Scientist: The target is a cytochrome c domain-containing protein from Burkholderiaceae, with this sequence: MTRTTAIGLVLVAVTSLVRAQNACEPASLGCAIFNGQHPMTAHLRDDDRALPSWTTRCVNCHAGTSTAAPFAPPLTRDSLLGATRRRGGPISHYDATAFCRAVKDGIDPAGVLLRKSMPRYRITDAECAALWAFVVRP

The starting nanobody is: QLQLVESGGGLVQAGGSLRLSCTASGSDIDMGWFRQGPGKEREFVAVIRYSDGSTYYVDSVKGRFTISRDNAKNTLYLQMNSLKSEDTAVYYCAANPLDDPGPSYWGKGTRVTVSS

Predicted structure:
């Protein structure tokens, strides 16, 4: 009885720790980019120096915690696809092309520059398509 | 679990100075400062790399702010000189353990108010 109980407790503890550290289930490239498991090179507007990659993870600003709201607009299907007034400008919505221009160049769907605080990412078309699919998934 | 505790915020007149501190519960971590002004999105301020002590600053604070760390105390500092009203914000300590992908860790923030 004691030997079986000790083995069972160790396995449960190990699986619980591994599960708590995995932010993407099921795994996808888009989720990995969003959460920083797939690091991205980015820089601030008007600055050609790359930021340390940990500072530019999407999740750092666009996701809340159990105790705090997000620091930037949520990147969800409703917030992106919905036609809404953005930054006091014209009503607009994202599609994949507009989203990827915003991530690469910092230009929103209405042609407005995003604030310097939103990094501009060196991201391939395939990586950006994966990120778009993740953020707009139902 | 990494915990971060900021201190040193307060009310200061324009042209004045403040020093912020952030004490971390772990070691071998990259650390930095972000801030969020009234009605604004959170923005990057400064970072110091654990491995070589190299620093990066947003242009609006270069020459006025200095980031540093005391590894023996696991404490990050931000010396803020020549403060301007646009520096008014809640300042957040952020950290990431080395080689740890996923969300970074954040403090609760310390408020800095710069009066003219």
């Amino acid at each position: 009885m004691t030997r079986t109980t000790a083995i069972g407790l160790v396995l449960v503890a190990v699986t619980s720790l591994v599960r708590a550290q995995n932010a993407c289930e099921p795994a996808s490239l888009g989720c990995a980019i969003f959460n920083g498991q797939h690091p991205m090179t980015a820089h601030l507007r008007d600055d050609d120096r790359a930021l340390p990659s940990w500072t530019t993870r999407c999740v750092n600003c666009h996701a809340g915690t159990s105790t705090a709201a997000p620091f930037a607009p949520p990147l969800t299907r409703d917030s992106l696809l919905g036609a809404t007034r953005r930054r006091g400008g014209p009503i607009s919505h994202y599609d994949a092309t507009a989203f990827c221009r915003a991530v690469k160049d910092g230009i929103d769907p209405a042609g407005v520059l995003l604030r310097k605080s939103m990094p501009r990412y060196r991201i391939t078309d395939a990586e950006c398509a994966a990120l778009w699919a993740f953020v707009v998934r139902p | 679990q990494l915990q971060l505790v900021e201190s040193g915020g307060g009310l200061v007149q324009a042209g004045g100075s403040l020093r912020l501190s952030c004490t971390a519960s772990g070691s071998d971590i990259d650390m930095g400062w972000f801030r969020q002004g009234p009605g604004k999105e959170r923005e990057f301020v400064a970072v110091i790399r654990y491995s070589d002590g190299s620093t990066y600053y947003v242009d609006s604070v270069k020459g006025r702010f200095t980031i540093s760390r005391d590894n023996a105390k696991n404490t990050l500092y931000l010396q803020m000189n020549s403060l301007k009203s646009e520096d008014t914000a809640v300042y957040y300590c952020a950290a990431n353990p080395l080689d740890d992908p996923g969300p970074s860790y954040w403090g609760k923030g310390t408020r800095v108010t710069v009066s003219s």

Colleague: Every structure and every verdict on binding here comes from prediction, not measurement.

Scientist: Numbering each chain sequentially, what do the binder edits Gly32Asn, Ala95Gly and Asn96Thr do?

Colleague: The modelled interface deteriorates, and the variant cannot be placed reliably, so the starting design remains our template. All three original residues touch the target's Trp54, though Gly32 and Ala95 only graze it. Asn96 also hydrogen-bonds to target Arg57. Threonine may be too short for that bond, but the edits' effects cannot be separated.

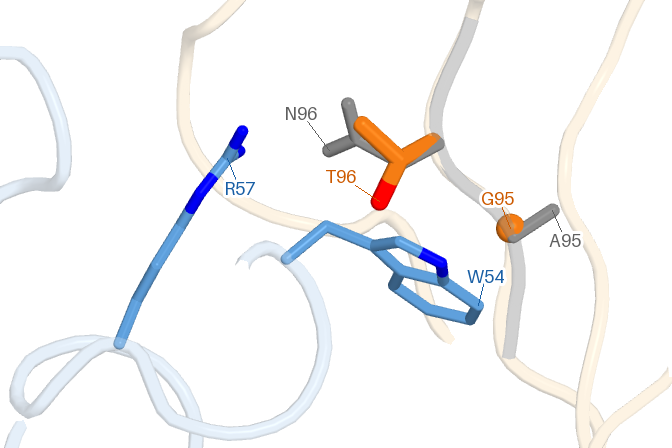
Asn96Thr and Ala95Gly are overlaid on the template's pose near target Trp54 and Arg57, with old side chains gray, new ones orange and target residues blue. Only one of the repeated predictions is pictured each time, with dashes for its possible hydrogen bonds; the text follows the consensus of the predictions, so the two can differ.

Scientist: What about Ser104His?

Colleague: The modelled interface improves greatly, making this the template. Like serine, histidine rests against target Trp54 and makes backbone and side-chain hydrogen bonds with target Asn60. It also packs against Asn60, while binder Trp106 gains contact with target Phe71. The ring probably fills more space without sacrificing polar bonding.

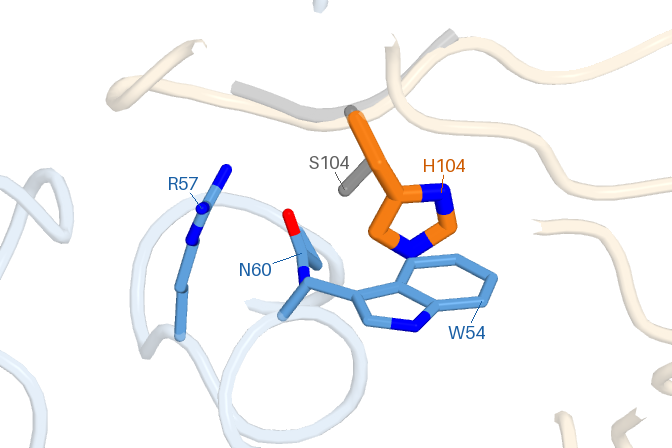
Ser104His is shown with target Trp54, Arg57 and Asn60.

Scientist: And Asp30Thr, Tyr56Asn and Gly102Tyr?

Colleague: They bring a sharp deterioration, with no dependable pose. In the template, Asp30 touches target Trp54, while Tyr56 hydrogen-bonds to target Asp47 and lies against Arg49 and Leu51 in the same loop. Gly102's backbone bonds to target Asn35 and Arg57. Losing the ring at 56 or crowding that backbone could each be costly.

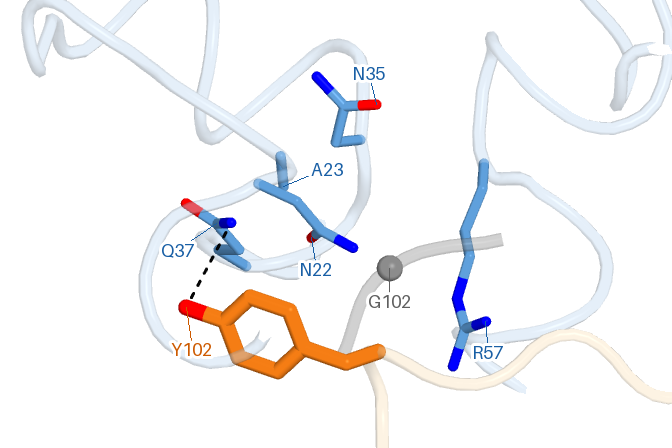
Gly102Tyr appears near target Asn35, Gln37 and Arg57.

Scientist: How does Leu98Pro fare?

Colleague: The modelled interface deteriorates. Neither residue touches the target consistently, but binder Val58 loses contact with target Leu44. Direct contacts don't explain this; proline may restrict the binder loop's shape.

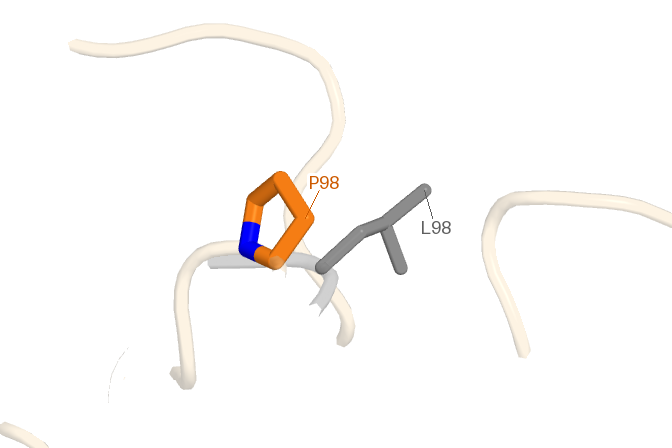
Leu98Pro is shown with no target residue close enough to draw.

Scientist: What happens with Tyr56Pro and Gly102Ser?

Colleague: This pair makes the modelled interface deteriorate. Proline keeps contact with target Leu51 but gives up Asp47 and Arg49, and Ser102 retains the backbone bond to target Arg57 but not Asn35. The binder shifts, trading several contacts elsewhere, so neither edit alone can be blamed.

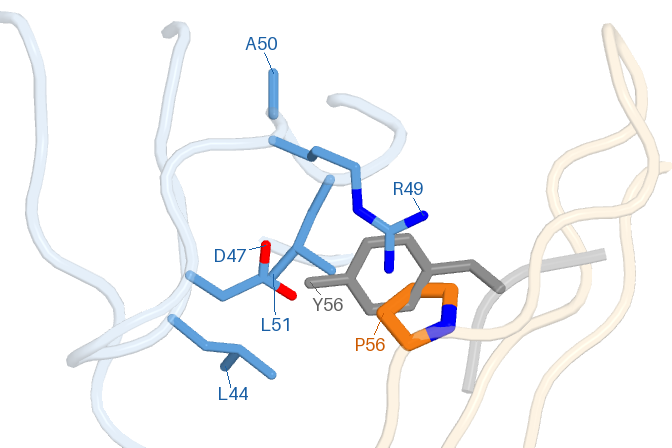
Tyr56Pro is shown beside target Asp47, Arg49 and Leu51.

Scientist: And Tyr56Lys by itself?

Colleague: The modelled interface deteriorates severely, and the binder's placement becomes uncertain. Lysine could in principle pair with target Asp47, but it brings positive charge near target Arg49 and lacks tyrosine's flat face. This suggests that the ring matters here.

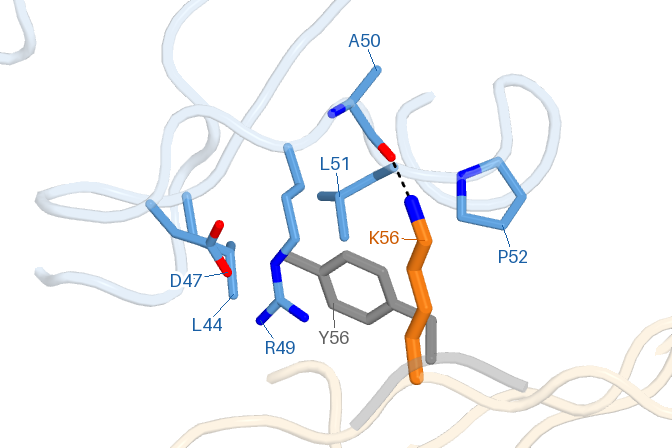
Tyr56Lys appears with target Asp47, Arg49, Leu51 and Pro52.

Scientist: What do Tyr50Leu and His104Thr do together?

Colleague: The modelled interface improves, and both enter the template. Thr104 stays against target Trp54 and hydrogen-bonds to target Arg57 as well as Asn60, a role suited to its hydroxyl. The pose shifts, bringing binder Phe34 against target Thr55, Asn60 and Cys61 while some other contacts lapse. Position 50 has no consistent contact either way, though an indirect contribution is possible.

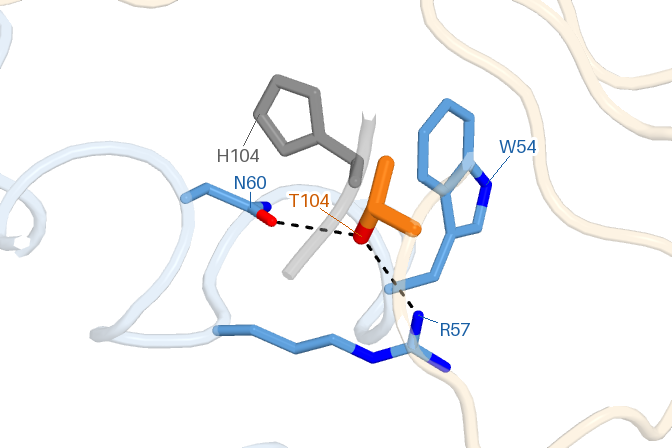
His104Thr is shown among target Trp54, Arg57 and Asn60.

Scientist: How about Ala94Arg with Thr104Val?

Colleague: There is a large deterioration, and no trustworthy pose emerges. Ala94 sits against target Trp54, where arginine may not fit. Valine resembles threonine in shape but lacks the hydroxyl for bonding to target Arg57 and Asn60. Either edit could be responsible.

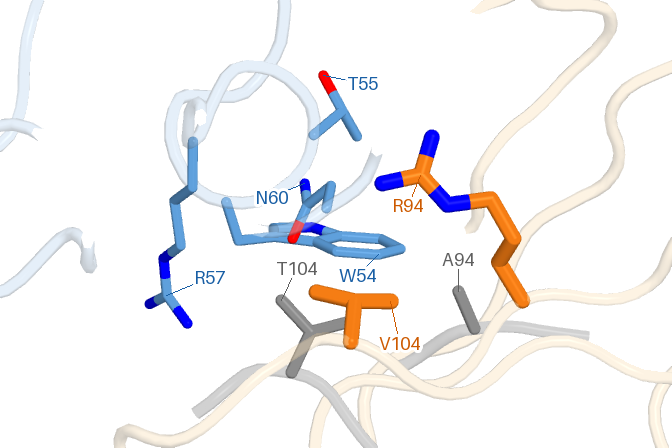
Thr104Val and Ala94Arg appear with target Trp54, Thr55, Arg57 and Asn60.

Scientist: And Ala94Tyr, Ala95Val and Gly102Glu?

Colleague: The modelled interface deteriorates greatly, leaving the pose unresolved. Both alanines lie by target Trp54, Ala95 only marginally, and Gly102 now just brushes target Ala20 and Arg57. All three edits add bulk, so crowding is plausible, particularly at the tryptophan.

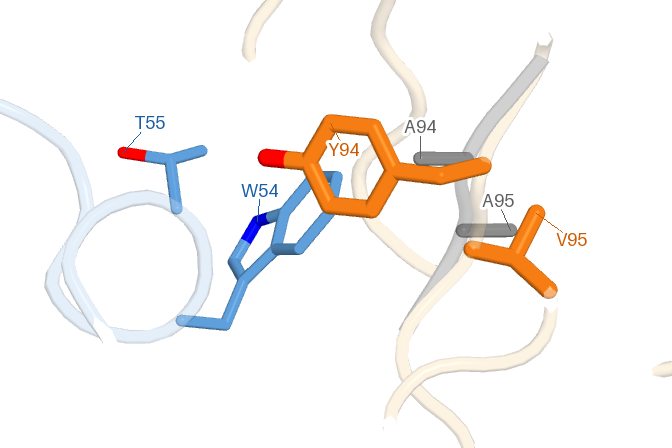
Ala94Tyr and Ala95Val are overlaid on the template's pose beside target Trp54 and Thr55.

Scientist: What comes of Tyr56Phe, Asp100Ser and Pro103Ala?

Colleague: The modelled interface holds about level, so the template stays. Tyr56 has no hydrogen bond to target Asp47 in this template, and phenylalanine preserves its contacts with target Arg49 and Leu51 while adding Ala50 and Pro52. The ring therefore seems more important than the hydroxyl. Backbone bonds to target Arg57 vanish at binder positions 100 and 101, but Ala103 supplies a possible replacement.

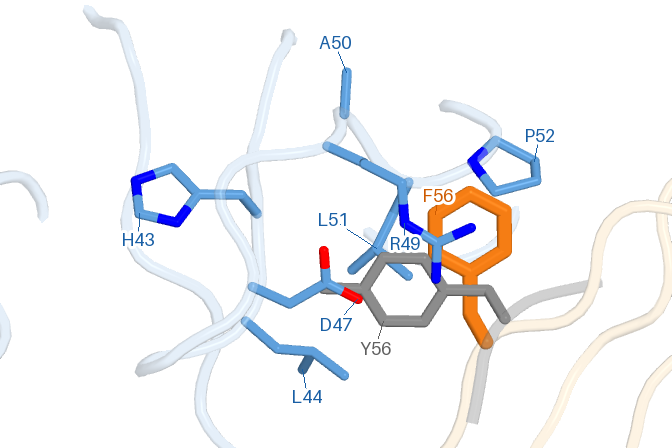
Tyr56Phe is shown with target Arg49, Ala50, Leu51 and Pro52.

Scientist: What about Tyr56Leu, Ala95Tyr and Asn96Trp?

Colleague: A steep deterioration follows, with no credible placement. Leucine removes the aromatic face from target Arg49 and Leu51. The other edits introduce large rings near target Trp54 and remove the amide that bonds to target Arg57. Any of these could contribute.

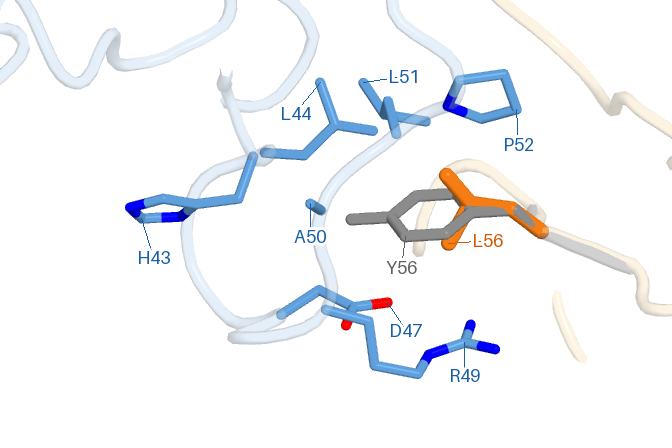
Tyr56Leu is overlaid on the template's pose near target Asp47, Arg49 and Leu51.

Scientist: And Gly32Val, Asp100Glu and Thr104Glu?

Colleague: The modelled interface deteriorates heavily, and the new contacts cannot be assigned. In the template, Gly32 skims target Trp54 and Asp100's backbone bonds to target Arg57. Glutamate at 104 might attract that arginine, but it may be too long to reproduce threonine's fit.

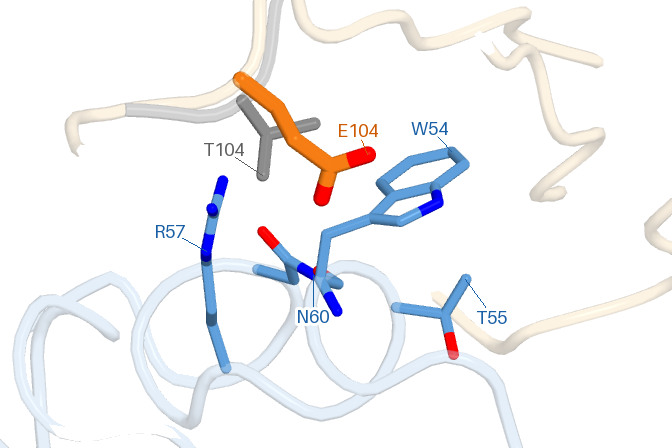
Thr104Glu is overlaid on the template's pose with target Trp54, Arg57 and Asn60.

Scientist: How do Ala94Trp and Pro103Thr fare?

Colleague: With these, the modelled interface deteriorates drastically and the pose is unreliable. Pro103's contact with target Ala20 may matter. Still, arginine, tyrosine and tryptophan at 94 all accompany large losses, suggesting little room beside target Trp54, although none appears alone.

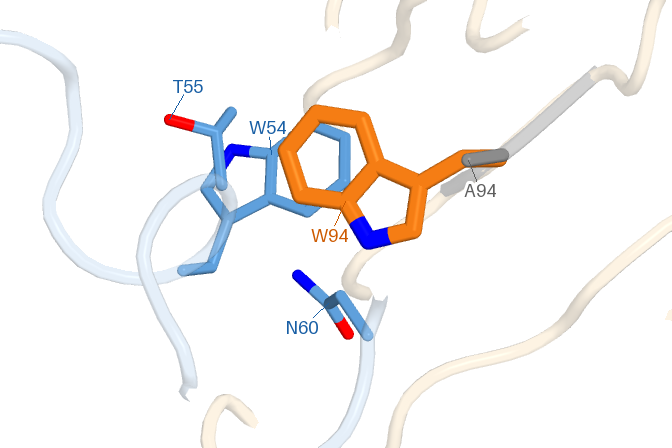
Ala94Trp is overlaid on the template's pose beside target Trp54, Thr55 and Asn60.

Scientist: What do Ile29Tyr, Pro97Arg and Pro101Thr do?

Colleague: The modelled interface improves, and this variant becomes the template. None of the new residues contacts the target consistently, and Pro101's backbone bond to target Arg57 is lost, so local contacts don't explain the gain. The pose shifts: binder Gln36 hydrogen-bonds to target Pro70's backbone and meets target Phe71, and binder Glu41 reaches target Pro73, while binder Phe34 and Glu43 lose contacts. Replacing the prolines may let the loop settle differently.

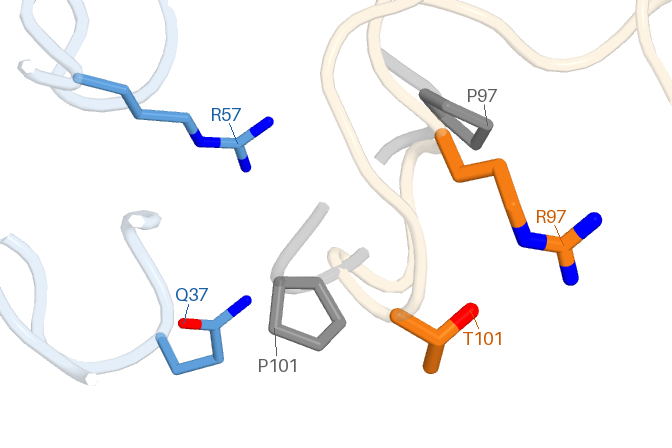
Pro101Thr and Pro97Arg appear with target Gln37 and Arg57.

Scientist: And Thr104Lys?

Colleague: The modelled interface deteriorates sharply. Lysine still touches target Trp54 and Asn60, and even bonds to the tryptophan's backbone. However, it loses threonine's hydrogen bonds to target Arg57 and Asn60 and puts positive charge beside that arginine. Those costs probably outweigh the new bond.

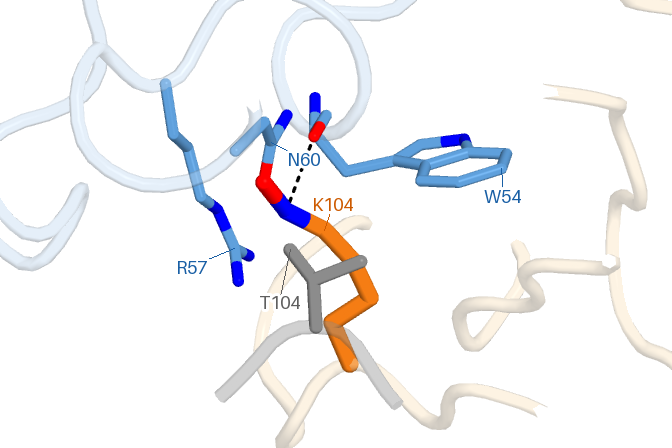
Thr104Lys is shown with target Trp54, Arg57 and Asn60.

Scientist: What happens with Tyr56Glu, Asn96Asp and Gly102Glu?

Colleague: The deterioration in the modelled interface is large. Glu56 and Asp96 form salt bridges with target Arg49 and Arg57 respectively, but Glu56 also sits near the negative target Asp47, to which this template's tyrosine hydrogen-bonds. Glu102 finds no lasting partner, the pose shifts, and binder Thr104 loses its bond to target Asn60. The salt bridges apparently cannot compensate.

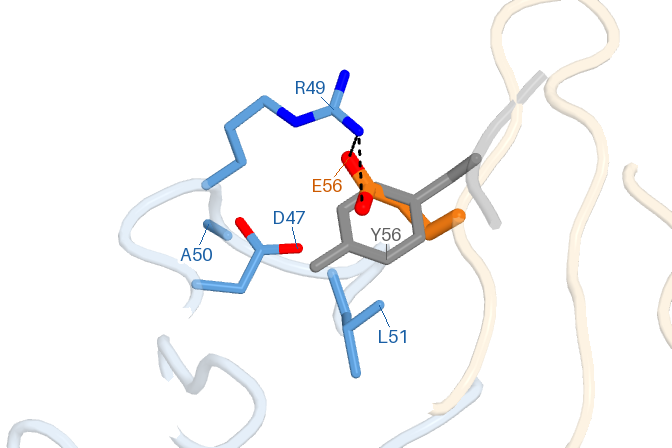
Tyr56Glu appears beside target Asp47, Arg49, Ala50 and Leu51.

Scientist: Which design is best overall?

Colleague: The template carrying Ile29Tyr, Tyr50Leu, Pro97Arg, Pro101Thr and Ser104Thr has a confidently modelled interface, greatly improved over the start. Its sequence is: QLQLVESGGGLVQAGGSLRLSCTASGSDYDMGWFRQGPGKEREFVAVIRLSDGSTYYVDSVKGRFTISRDNAKNTLYLQMNSLKSEDTAVYYCAANRLDDTGPTYWGKGTRVTVSS

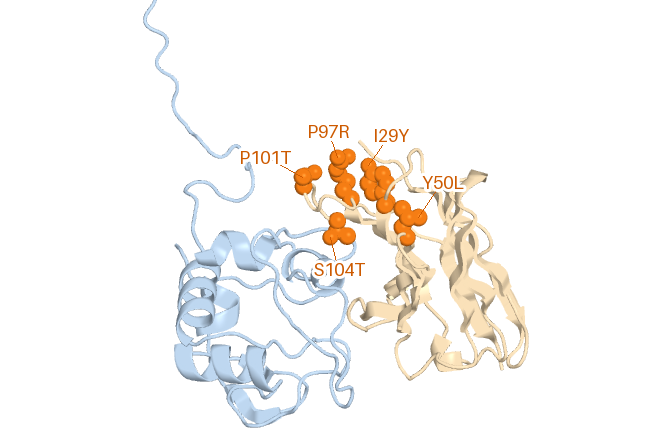
The whole final complex shows the target in pale blue and the binder in pale orange, with side chains that differ from the start as orange spheres.

Scientist: So what does this target want from a binder?

Colleague: The predictions favor a close fit around target Trp54, supplied by binder Asp30, Val47, Ala94, Asn96 and Thr104. At 104 they favor a neutral hydrogen-bonding side chain, threonine or histidine, that engages target Asn60. At 56 they favor an aromatic ring, tyrosine or apparently phenylalanine, against target Arg49 and Leu51. Binder Asn96 and Asp100 offer target Arg57 a hydrogen bond and a salt bridge, while binder Gln36, Arg42 and Tyr92, which no edit tests, gather around target Phe71.

The predictions disfavor lysine at 56 or 104 and proline at 98. Less certainly, because the evidence comes from combined edits, they favor keeping binder positions 32, 94, 95 and 102 small, retaining Asn96, and not adding acidic side chains merely because a target arginine is nearby.